# Editing a minibinder against the flagellar secretion chaperone FliS

Target, FliS: MTYAARRPTGSYSVKSYSDIGLETQVMSATPERLITLLYAGARAAIAQARLHLEAGRIVERGQAIGKAIRIVDEGLKLGLNQNAGGEVAANLARLYDYITRTLLTANLKADKEQLDIADRLLADLSEAWQASVDHPAPAVPA

Starting binder: MSEEERRKEYLLRAFRRLLRLLMPEEEAEAKIREYRATKTADELEAILRDLYPRLFDYRFPREGGISFEGRRRFVLEVLVGPEAARRRR

Predicted complex (target, then binder):
């Protein structure tokens, strides 16, 4: 992206990485890439929640877990086309519900093992999604 | 092994990984055996190509669904920040 290469000042290696903004990635993303970003964002929020849990920062833990729940519920589950997606979409919605309930339990009980369970499921979903996207190309939207 | 058989097995691995997350292992493997026995690589690819728009409604926004632009705006808000999302509203 010309954005990053155009304006590094004084710290080429550092500026190059920091100048490739997440906003630019989102604005140029395909529909499939947006889903990948949502999985990554939810996992990043869980990682932050784990750090806050270990540090005893209860408010910050709740905020991070809340962000993960919001991403899964509003970004992933709400975006499912359960009417047209059939059994796969319905099963995926149930899995998202399980993930958000697991995250809620992790926060209520300060339970890092529940965080790890949610993170593993999201990792597996992200990997399966990426494998599907990498091989078949989606049709151009009509 | 032919290129068609290699392509088909690759597509089946992608299906298997997804199905094993969404249903009990025994049911996922049964569905994979069915696909292996009854579908060509072209048919499997067509199923996957059709599946993506149906899963996330990005091609045909409808009532109760989220549009592509709506999802982009949500991603901006939650991952970048509410100010970025407000600039795009």
């Amino acid at each position: 992206m010309t954005y990053a290469a155009r304006r590094p000042t004084g710290s080429y290696s550092v500026k190059s990485y920091s100048d490739i903004g997440l906003e630019t990635q989102v604005m140029s993303a395909t529909p499939e890439r947006l889903i990948t970003l949502l999985y990554a964002g939810a996992r990043a929020a869980i990682a932050q929640a784990r750090l806050h849990l270990e540090a005893g920062r209860i408010v910050e833990r709740g905020q991070a877990i809340g962000k993960a729940i919001r991403i899964v519920d509003e970004g992933l589950k709400l975006g499912l086309n359960q009417n047209a997606g059939g059994e796969v979409a319905a099963n995926l919605a149930r899995l998202y519900d399980y993930i958000t309930r697991t995250l809620l339990t992790a926060n209520l009980k300060a339970d890092k093992e529940q965080l790890d369970i949610a993170d593993r499921l999201l990792a597996d979903l992200s990997e399966a999604w990426q494998a599907s996207v990498d091989h078949p190309a989606p049709a151009v939207p009509a | 092994m032919s290129e068609e058989e290699r392509r088909k097995e690759y597509l089946l691995r992608a299906f298997r990984r997804l199905l094993r997350l969404l249903m009990p292992e025994e049911e996922a493997e049964a569905k994979i055996r069915e696909y292996r026995a009854t579908k060509t690589a072209d048919e499997l690819e067509a199923i996957l190509r059709d599946l993506y728009p149906r899963l996330f409604d990005y091609r045909f926004p409808r009532e109760g669904g989220i549009s592509f632009e709506g999802r982009r705006r949500f991603v901006l808000e939650v991952l970048v920040g509410p100010e970025a999302a407000r600039r795009r509203r």

All structures and binding effects here come from computed models of the complex, and none is measured.

## L55N, P61A and I66F

Should L55N, P61A and I66F go into the next round?

Prediction: Yes, they seem to boost binding greatly over the starting design, our first reference.

Binder Phe66 keeps isoleucine's contact with target Gly79 and adds Gly75, plausibly because glycines leave room for a flat ring. Binder Asn55 loses leucine's contacts, position 61 stays off the interface, and the pose shifts. No single edit can take the credit. This mutant becomes the reference, which each new mutant is built on and compared with until something beats it.

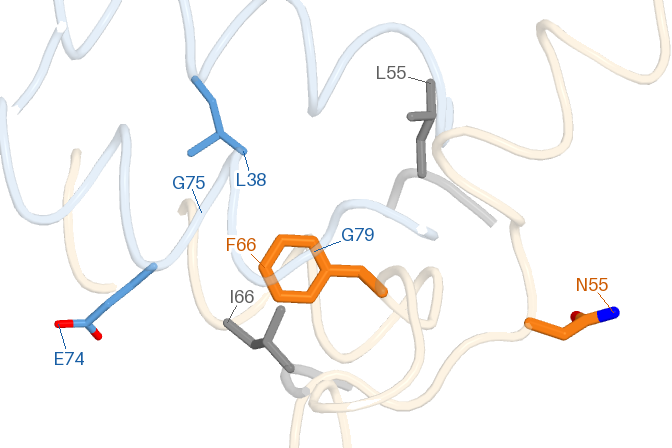
L55N and I66F near target Gly75 and Gly79, with old side chains gray, new ones orange and target residues blue. Each close-up shows one of several predicted models, with close polar atoms joined by dashes; the text follows the consensus of the predictions, so the two can differ.

## Y52F, R71L and L76R

If we swap in Y52F, R71L and L76R, does the binder hold on any differently?

Prediction: Yes, its hold weakens.

Binder Tyr52 hydrogen-bonds to target Tyr96 and the backbone of target Leu76. Phenylalanine lacks the hydroxyl and makes neither bond, a likely cost. Binder Leu71 also lets go of target Ile35, while binder Arg76 trades packing for a salt bridge with target Glu23.

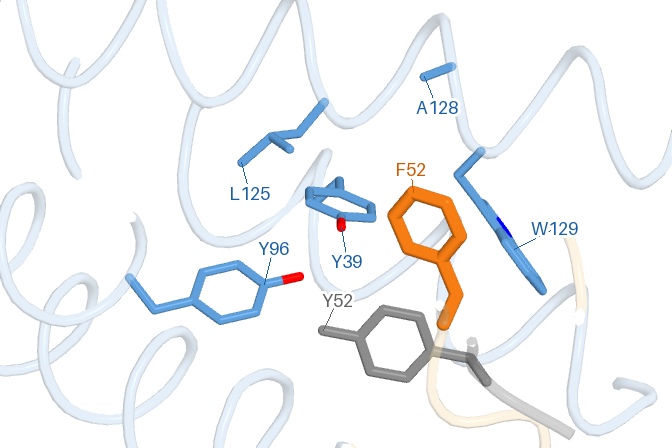
Y52F among target Tyr39, Tyr96 and Trp129.

## P53A and D57K

True or false: with P53A and D57K, the binder no longer binds as well as the reference?

Prediction: True, it binds far less well.

In the reference, binder Pro53 rests against target Asn81, and binder Asp57 has no lasting contact. The mutant cannot be placed reliably on FliS, so there are no new contacts to explain the drop.

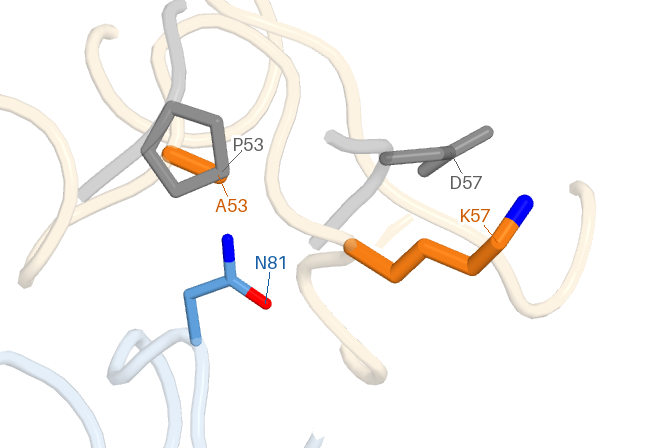
P53A and D57K, shown with target Asn81.

## L51H and V78I

What do L51H and V78I do to binding?

Prediction: Binding becomes much weaker.

Binder Leu51, in helix 3, lies against target Leu80, Val88 and Ala89, while binder Val78, in helix 4, meets target Ile71. A polar histidine may suit the first, greasy patch poorly, but the mutant yields no trustworthy pose to check this against.

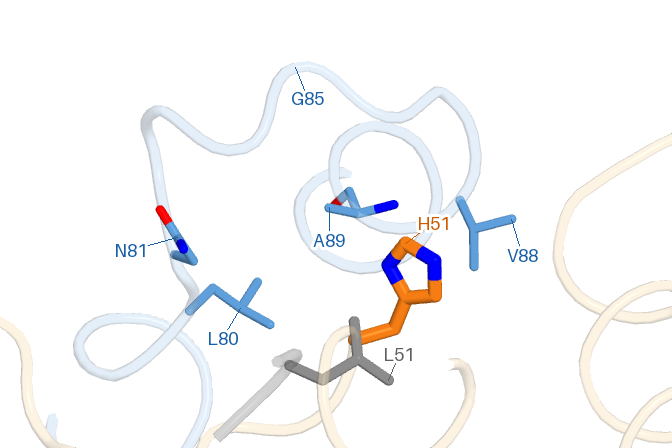
L51H, shown with target Leu80, Val88 and Ala89.

## P53A, D57K and L76R

Are P53A, D57K and L76R favorable for binding?

Prediction: No, they are strongly unfavorable.

Binder Leu76 normally covers target Glu23, Val26 and Met27. Adding arginine there does not rescue the P53A and D57K pair, and the binder's placement is again uncertain.

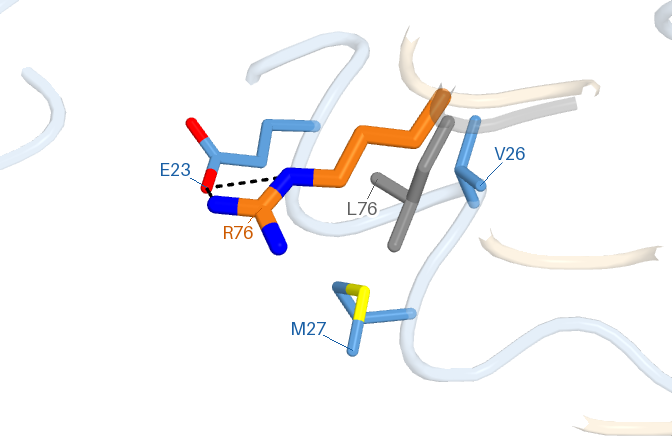
L76R, shown with target Glu23, Val26 and Met27.

## A14F and Y58M

Should A14F and Y58M be carried forward?

Prediction: No, they seem to undermine binding badly.

In helix 1, binder Ala14 only grazes target Ala131, whereas Phe14 presses on target Ala128. In the binder's loop, Met58 loses tyrosine's contact with target Leu78, and binder Asp50 drops its backbone hydrogen bond to target Asn81. These losses may outweigh the new packing, or the ring may be too bulky.

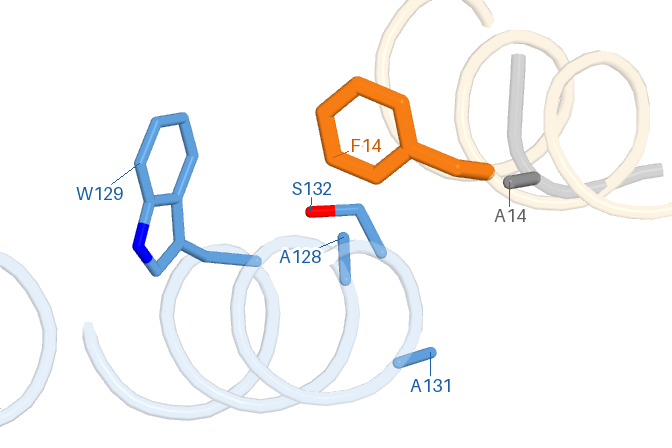
A14F beside target Ala128 and Ala131.

## L11Y and E45H

With L11Y and E45H swapped in, does the binder's grip change?

Prediction: Yes, it holds on far better.

Binder Leu11 only brushes target Ser132, but the larger Tyr11 settles on target Ala131. Binder Glu45 has no steady partner, whereas His45 lies against target Ser132 and hydrogen-bonds to its backbone. The pose shifts too, giving binder Tyr52 a hydrogen bond to target Tyr39. Together, the edits may anchor the end of this target helix. This mutant becomes the reference.

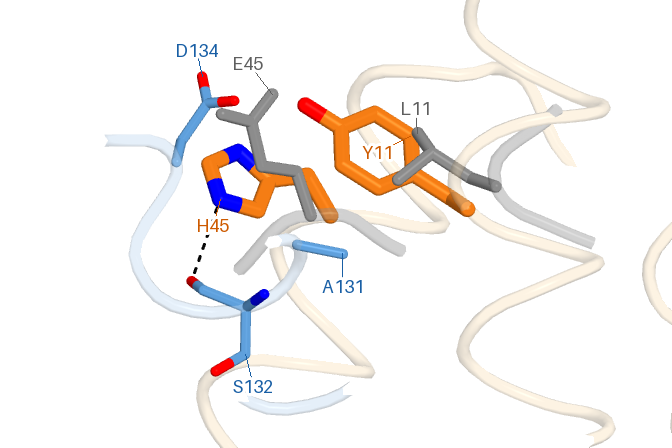
L11Y and E45H beside target Ala131, Ser132 and Asp134.

## F68P and R71L

True or false: F68P and R71L weaken binding relative to the reference?

Prediction: False, it binds about as well.

Binder Pro68 gives up phenylalanine's packing against target Thr30, Pro31 and Leu34. Binder Leu71 exchanges arginine's hydrogen bond to the target Gly75 backbone for nonpolar contact with target Leu34 and Ile35. Gains and losses may cancel, and the reference stays.

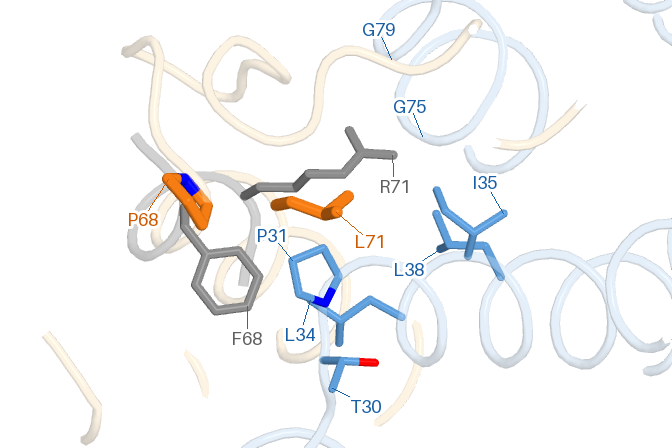
F68P and R71L near target Pro31, Leu34 and Ile35.

## A14G, Y52F and P53A

What consequence do A14G, Y52F and P53A have for binding?

Prediction: Binding becomes far weaker.

In the reference, binder Tyr52 hydrogen-bonds to target Tyr39 and the Leu125 backbone, and binder Pro53 fits against target Trp129, Ser132 and Val133. Phe52 loses both bonds, Ala53 hardly reaches the target, and the pose moves. A new backbone bond from binder Gly14 to target Ser132 apparently cannot compensate.

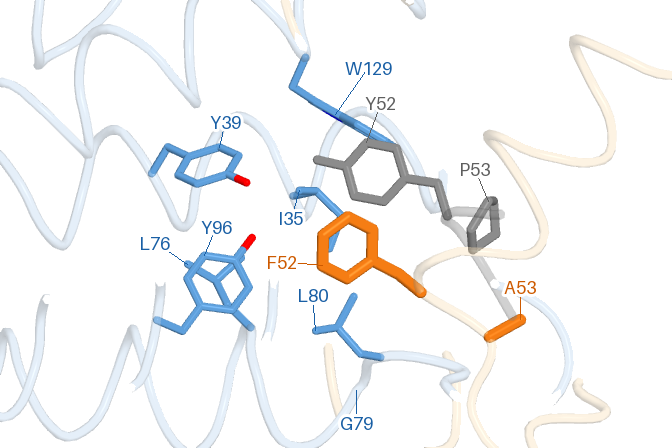
Y52F and P53A near target Ile35, Tyr39 and Trp129.

## Y52F, P53A and R71L

Is the combination of Y52F, P53A and R71L a favorable change?

Prediction: No, it is highly unfavorable.

Binder Phe52 stays beside target Tyr39, Leu92 and Trp129, but without tyrosine's hydrogen bonds. Binder Ala53 loses proline's packing, binder Leu71 meets target Leu34, and the pose shifts. Since R71L is tolerated alongside F68P, suspicion falls on the two helix 3 edits.

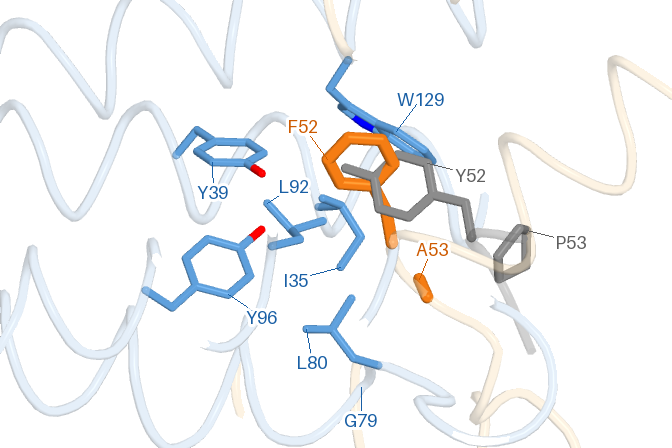
Y52F and P53A near target Tyr39, Leu92 and Trp129.

## N55L, Y58R and F68L

Do N55L, Y58R and F68L belong in the next round?

Prediction: No, they appear to weaken binding severely.

In the current pose, binder Asn55 hydrogen-bonds to the backbone of target Ala89. Leucine keeps the position's other contacts but cannot make that bond. Binder Arg58 loses tyrosine's packing against target Pro31, Glu32 and Trp129, and binder Leu68 retains only target Pro31. Any of these could contribute.

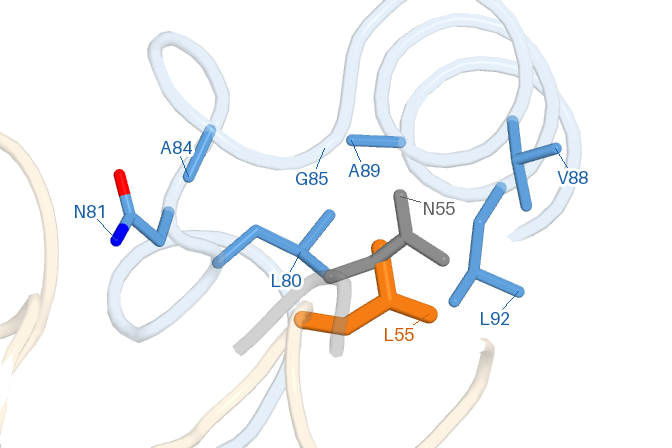
N55L beside target Asn81, Val88 and Ala89.

## Y52F and L76R

Does a mutant with Y52F and L76R hold the target any differently?

Prediction: Yes, it loses much of its hold.

Binder Phe52 still touches target Ala128 and Trp129, but the hydrogen bonds vanish and the pose shifts, suggesting that the hydroxyl helps position the binder. Binder Arg76 also loses leucine's contact with target Val26, here without gaining a salt bridge.

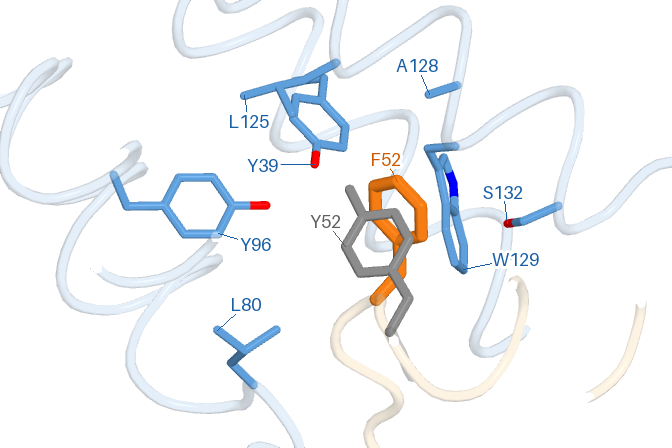
Y52F among target Tyr39, Ala128 and Trp129.

## D57K and V80G

True or false: with D57K and V80G, binding falls below that of the reference?

Prediction: True, the mutant binds less well.

Binder Lys57 preserves the backbone hydrogen bond with target Gly79. The clearer damage is in helix 4, where binder Val80 sits against target Leu22 and Glu23, and glycine has no side chain to fill that space. Binder Arg87 also loses its salt bridge with target Glu23.

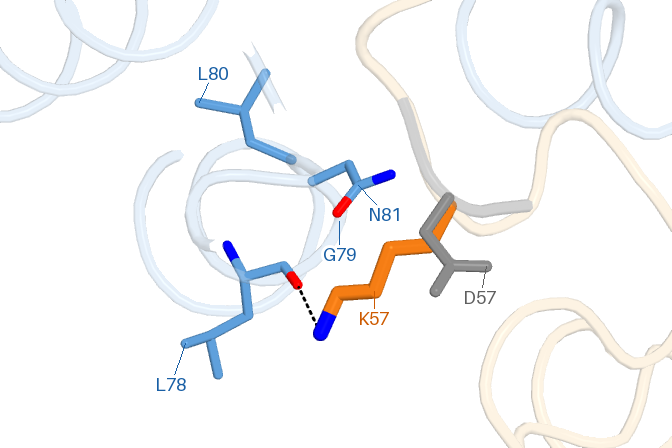
D57K beside target Gly79, Leu80 and Asn81.

## A14G and L76R

How do A14G and L76R affect binding?

Prediction: Binding becomes weaker.

Without alanine's methyl group, binder Gly14 only skims target Ala128, and glycine may also loosen the helix. Binder Arg76 forms a salt bridge with target Glu23 but leaves Val26, while the bridge from binder Glu77 to target Arg70 disappears. A new charge pair need not mean a net gain.

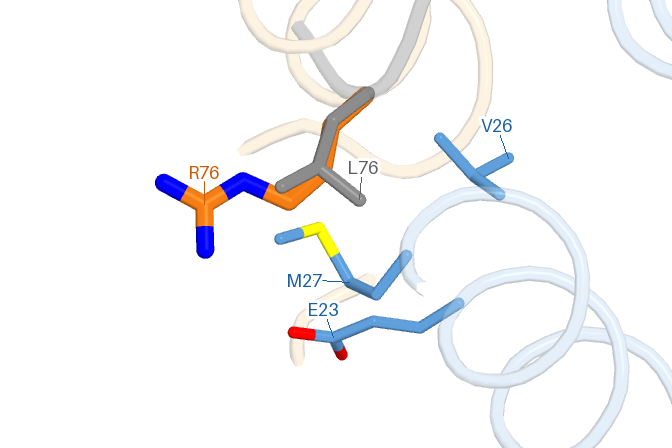
L76R beside target Glu23, Val26 and Met27.

## Y52F and F60A

Would Y52F and F60A favor binding?

Prediction: No, they are very unfavorable.

Binder Phe52 again lacks the hydrogen bonds and, in a shifted pose, moves toward target Ile35 and Leu80. Trimming binder Phe60 to alanine removes a loop contact with target Leu78. Every mutant with Y52F so far has fared worse, which implicates the hydroxyl, although none isolates it.

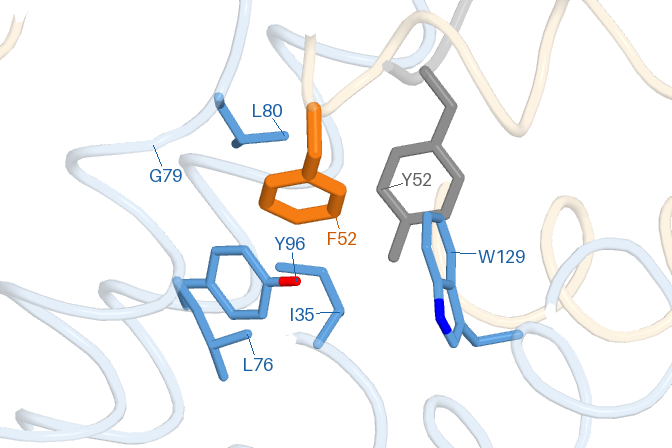
Y52F among target Ile35, Leu80 and Trp129.

## L48K, R72Y and R88L

Should we keep L48K, R72Y and R88L?

Prediction: No, they seem to reduce binding sharply.

Binder Arg72 hydrogen-bonds to the backbone of target Val26, Met27 and Ala29, at a helix end where exposed carbonyls typically suit arginine. Tyrosine keeps only the Ala29 bond. Binder Lys48 loses target Ala131, binder Leu88 cannot make arginine's salt bridge with target Glu23, and the pose shifts, so the cost may be shared.

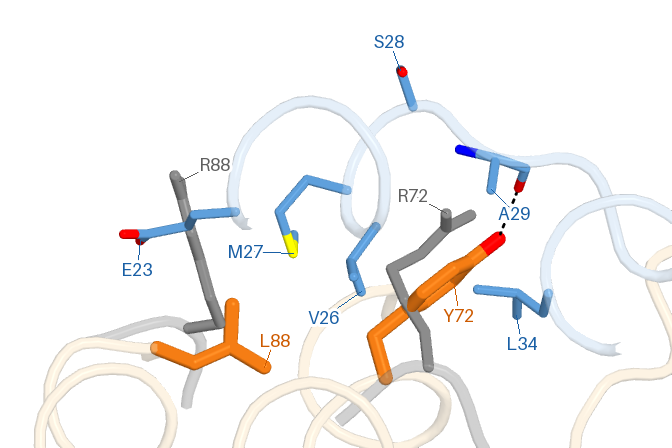
R72Y and R88L near target Glu23, Met27 and Ala29.

## N55V, D57Q and V78Q

If we introduce N55V, D57Q and V78Q, does the grip on FliS change?

Prediction: Yes, it loosens greatly.

Like leucine, valine at binder position 55 loses the hydrogen bond to target Ala89. Binder Gln57 adds a bond to target Asn81, while binder Gln78 brings a polar group beside nonpolar target Ile71. Binder helix 1 also loses contacts, a distant effect that the local changes do not readily explain.

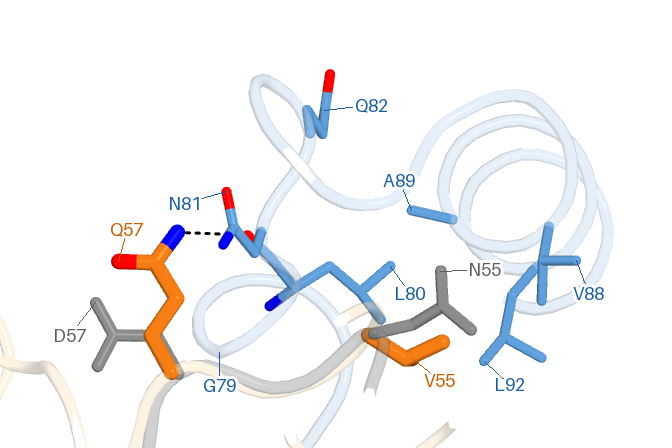
N55V and D57Q near target Gly79, Asn81 and Ala89.

## H45W, L76I and E77K

True or false: the H45W, L76I and E77K mutant binds less well than the reference?

Prediction: True, binding is weaker.

Binder Trp45 keeps the backbone bond to target Ser132 and reaches Asp134 and His135, and binder Ile76 still covers target Val26. Binder Lys77, however, replaces glutamate's salt bridge to target Arg70 with a like charge, a plausible penalty. Binder Arg49 also loses its bridge to target Glu32.

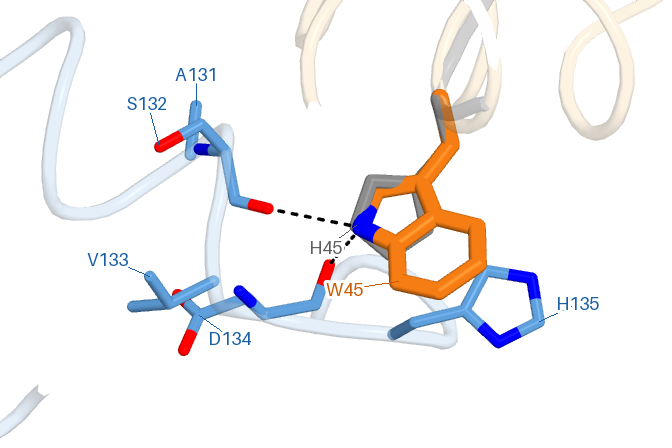
H45W beside target Ser132, Asp134 and His135.

## D57E, F60H and V80G

What happens to binding with D57E, F60H and V80G?

Prediction: It weakens.

Binder Glu57 keeps the backbone bond with target Gly79 but slips off Asn81. Binder His60 loses phenylalanine's contact with target Leu78, and binder Gly80 scarcely reaches target Leu22. Lost nonpolar packing is a reasonable explanation.

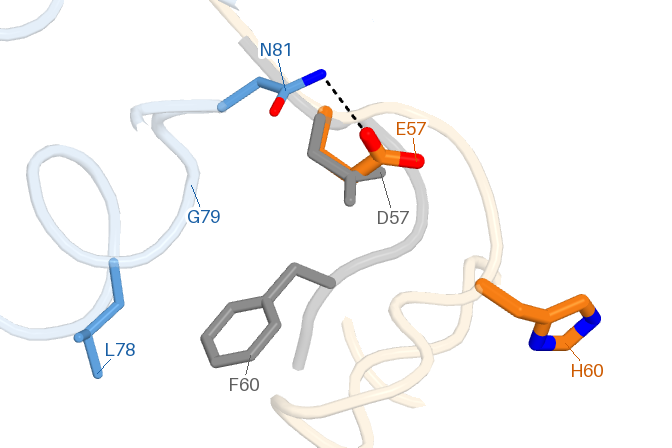
D57E and F60H near target Leu78, Gly79 and Asn81.

## The design with L11Y, E45H, L55N, P61A and I66F

The best design overall carries these five edits. It has a confidently modelled interface and is predicted to bind far better than the start.

Final binder: MSEEERRKEYYLRAFRRLLRLLMPEEEAEAKIREYRATKTADELHAILRDLYPRNFDYRFAREGGFSFEGRRRFVLEVLVGPEAARRRR

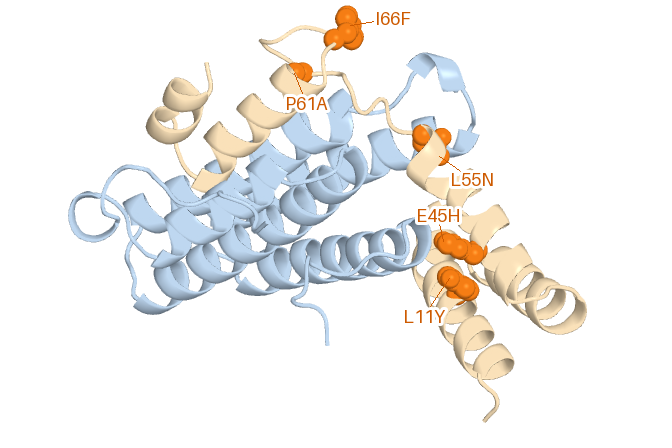
The whole final complex, with FliS pale blue, the binder pale orange and side chains that differ from the start as orange spheres.

## What FliS wants from a binder

Because the edits come in groups, preferences at single positions are inferences.

In binder helices 1 and 3, the predictions favor Tyr52, with its ring against target Trp129 and hydrogen bonds to target Tyr39 and Leu125, and Pro53 beside it. They also favor binder Tyr11, Ala14, His45 and Leu48 along target Ala128 to Ser132. Near target Val88 and Ala89, they prefer nonpolar Leu51 and hydrogen-bonding Asn55 on the binder.

In the binder's loop, the models favor Tyr58 against target Pro31 and Trp129, and Phe60 against target Leu78. Binder Ala61 and Phe66 arrive in an improved mutant, but neither is among the final contacts.

In binder helix 4, they favor nonpolar side chains at 76, 78 and 80, Arg72 for the target backbone around Met27, and acidic Glu77 opposite target Arg70. Binder Arg87 and Arg88 complement target Glu23. Binder positions 68 and 71 tolerate at least one paired change.

The predictions argue against removing the binder's Tyr52 hydroxyl, putting glycine at 14 or 80, replacing the rings at 58 and 60, or placing positive charge at 76 or 77. They favor adding contacts at underused positions while keeping the hydrogen bonds and packing that appear to hold the binder in place.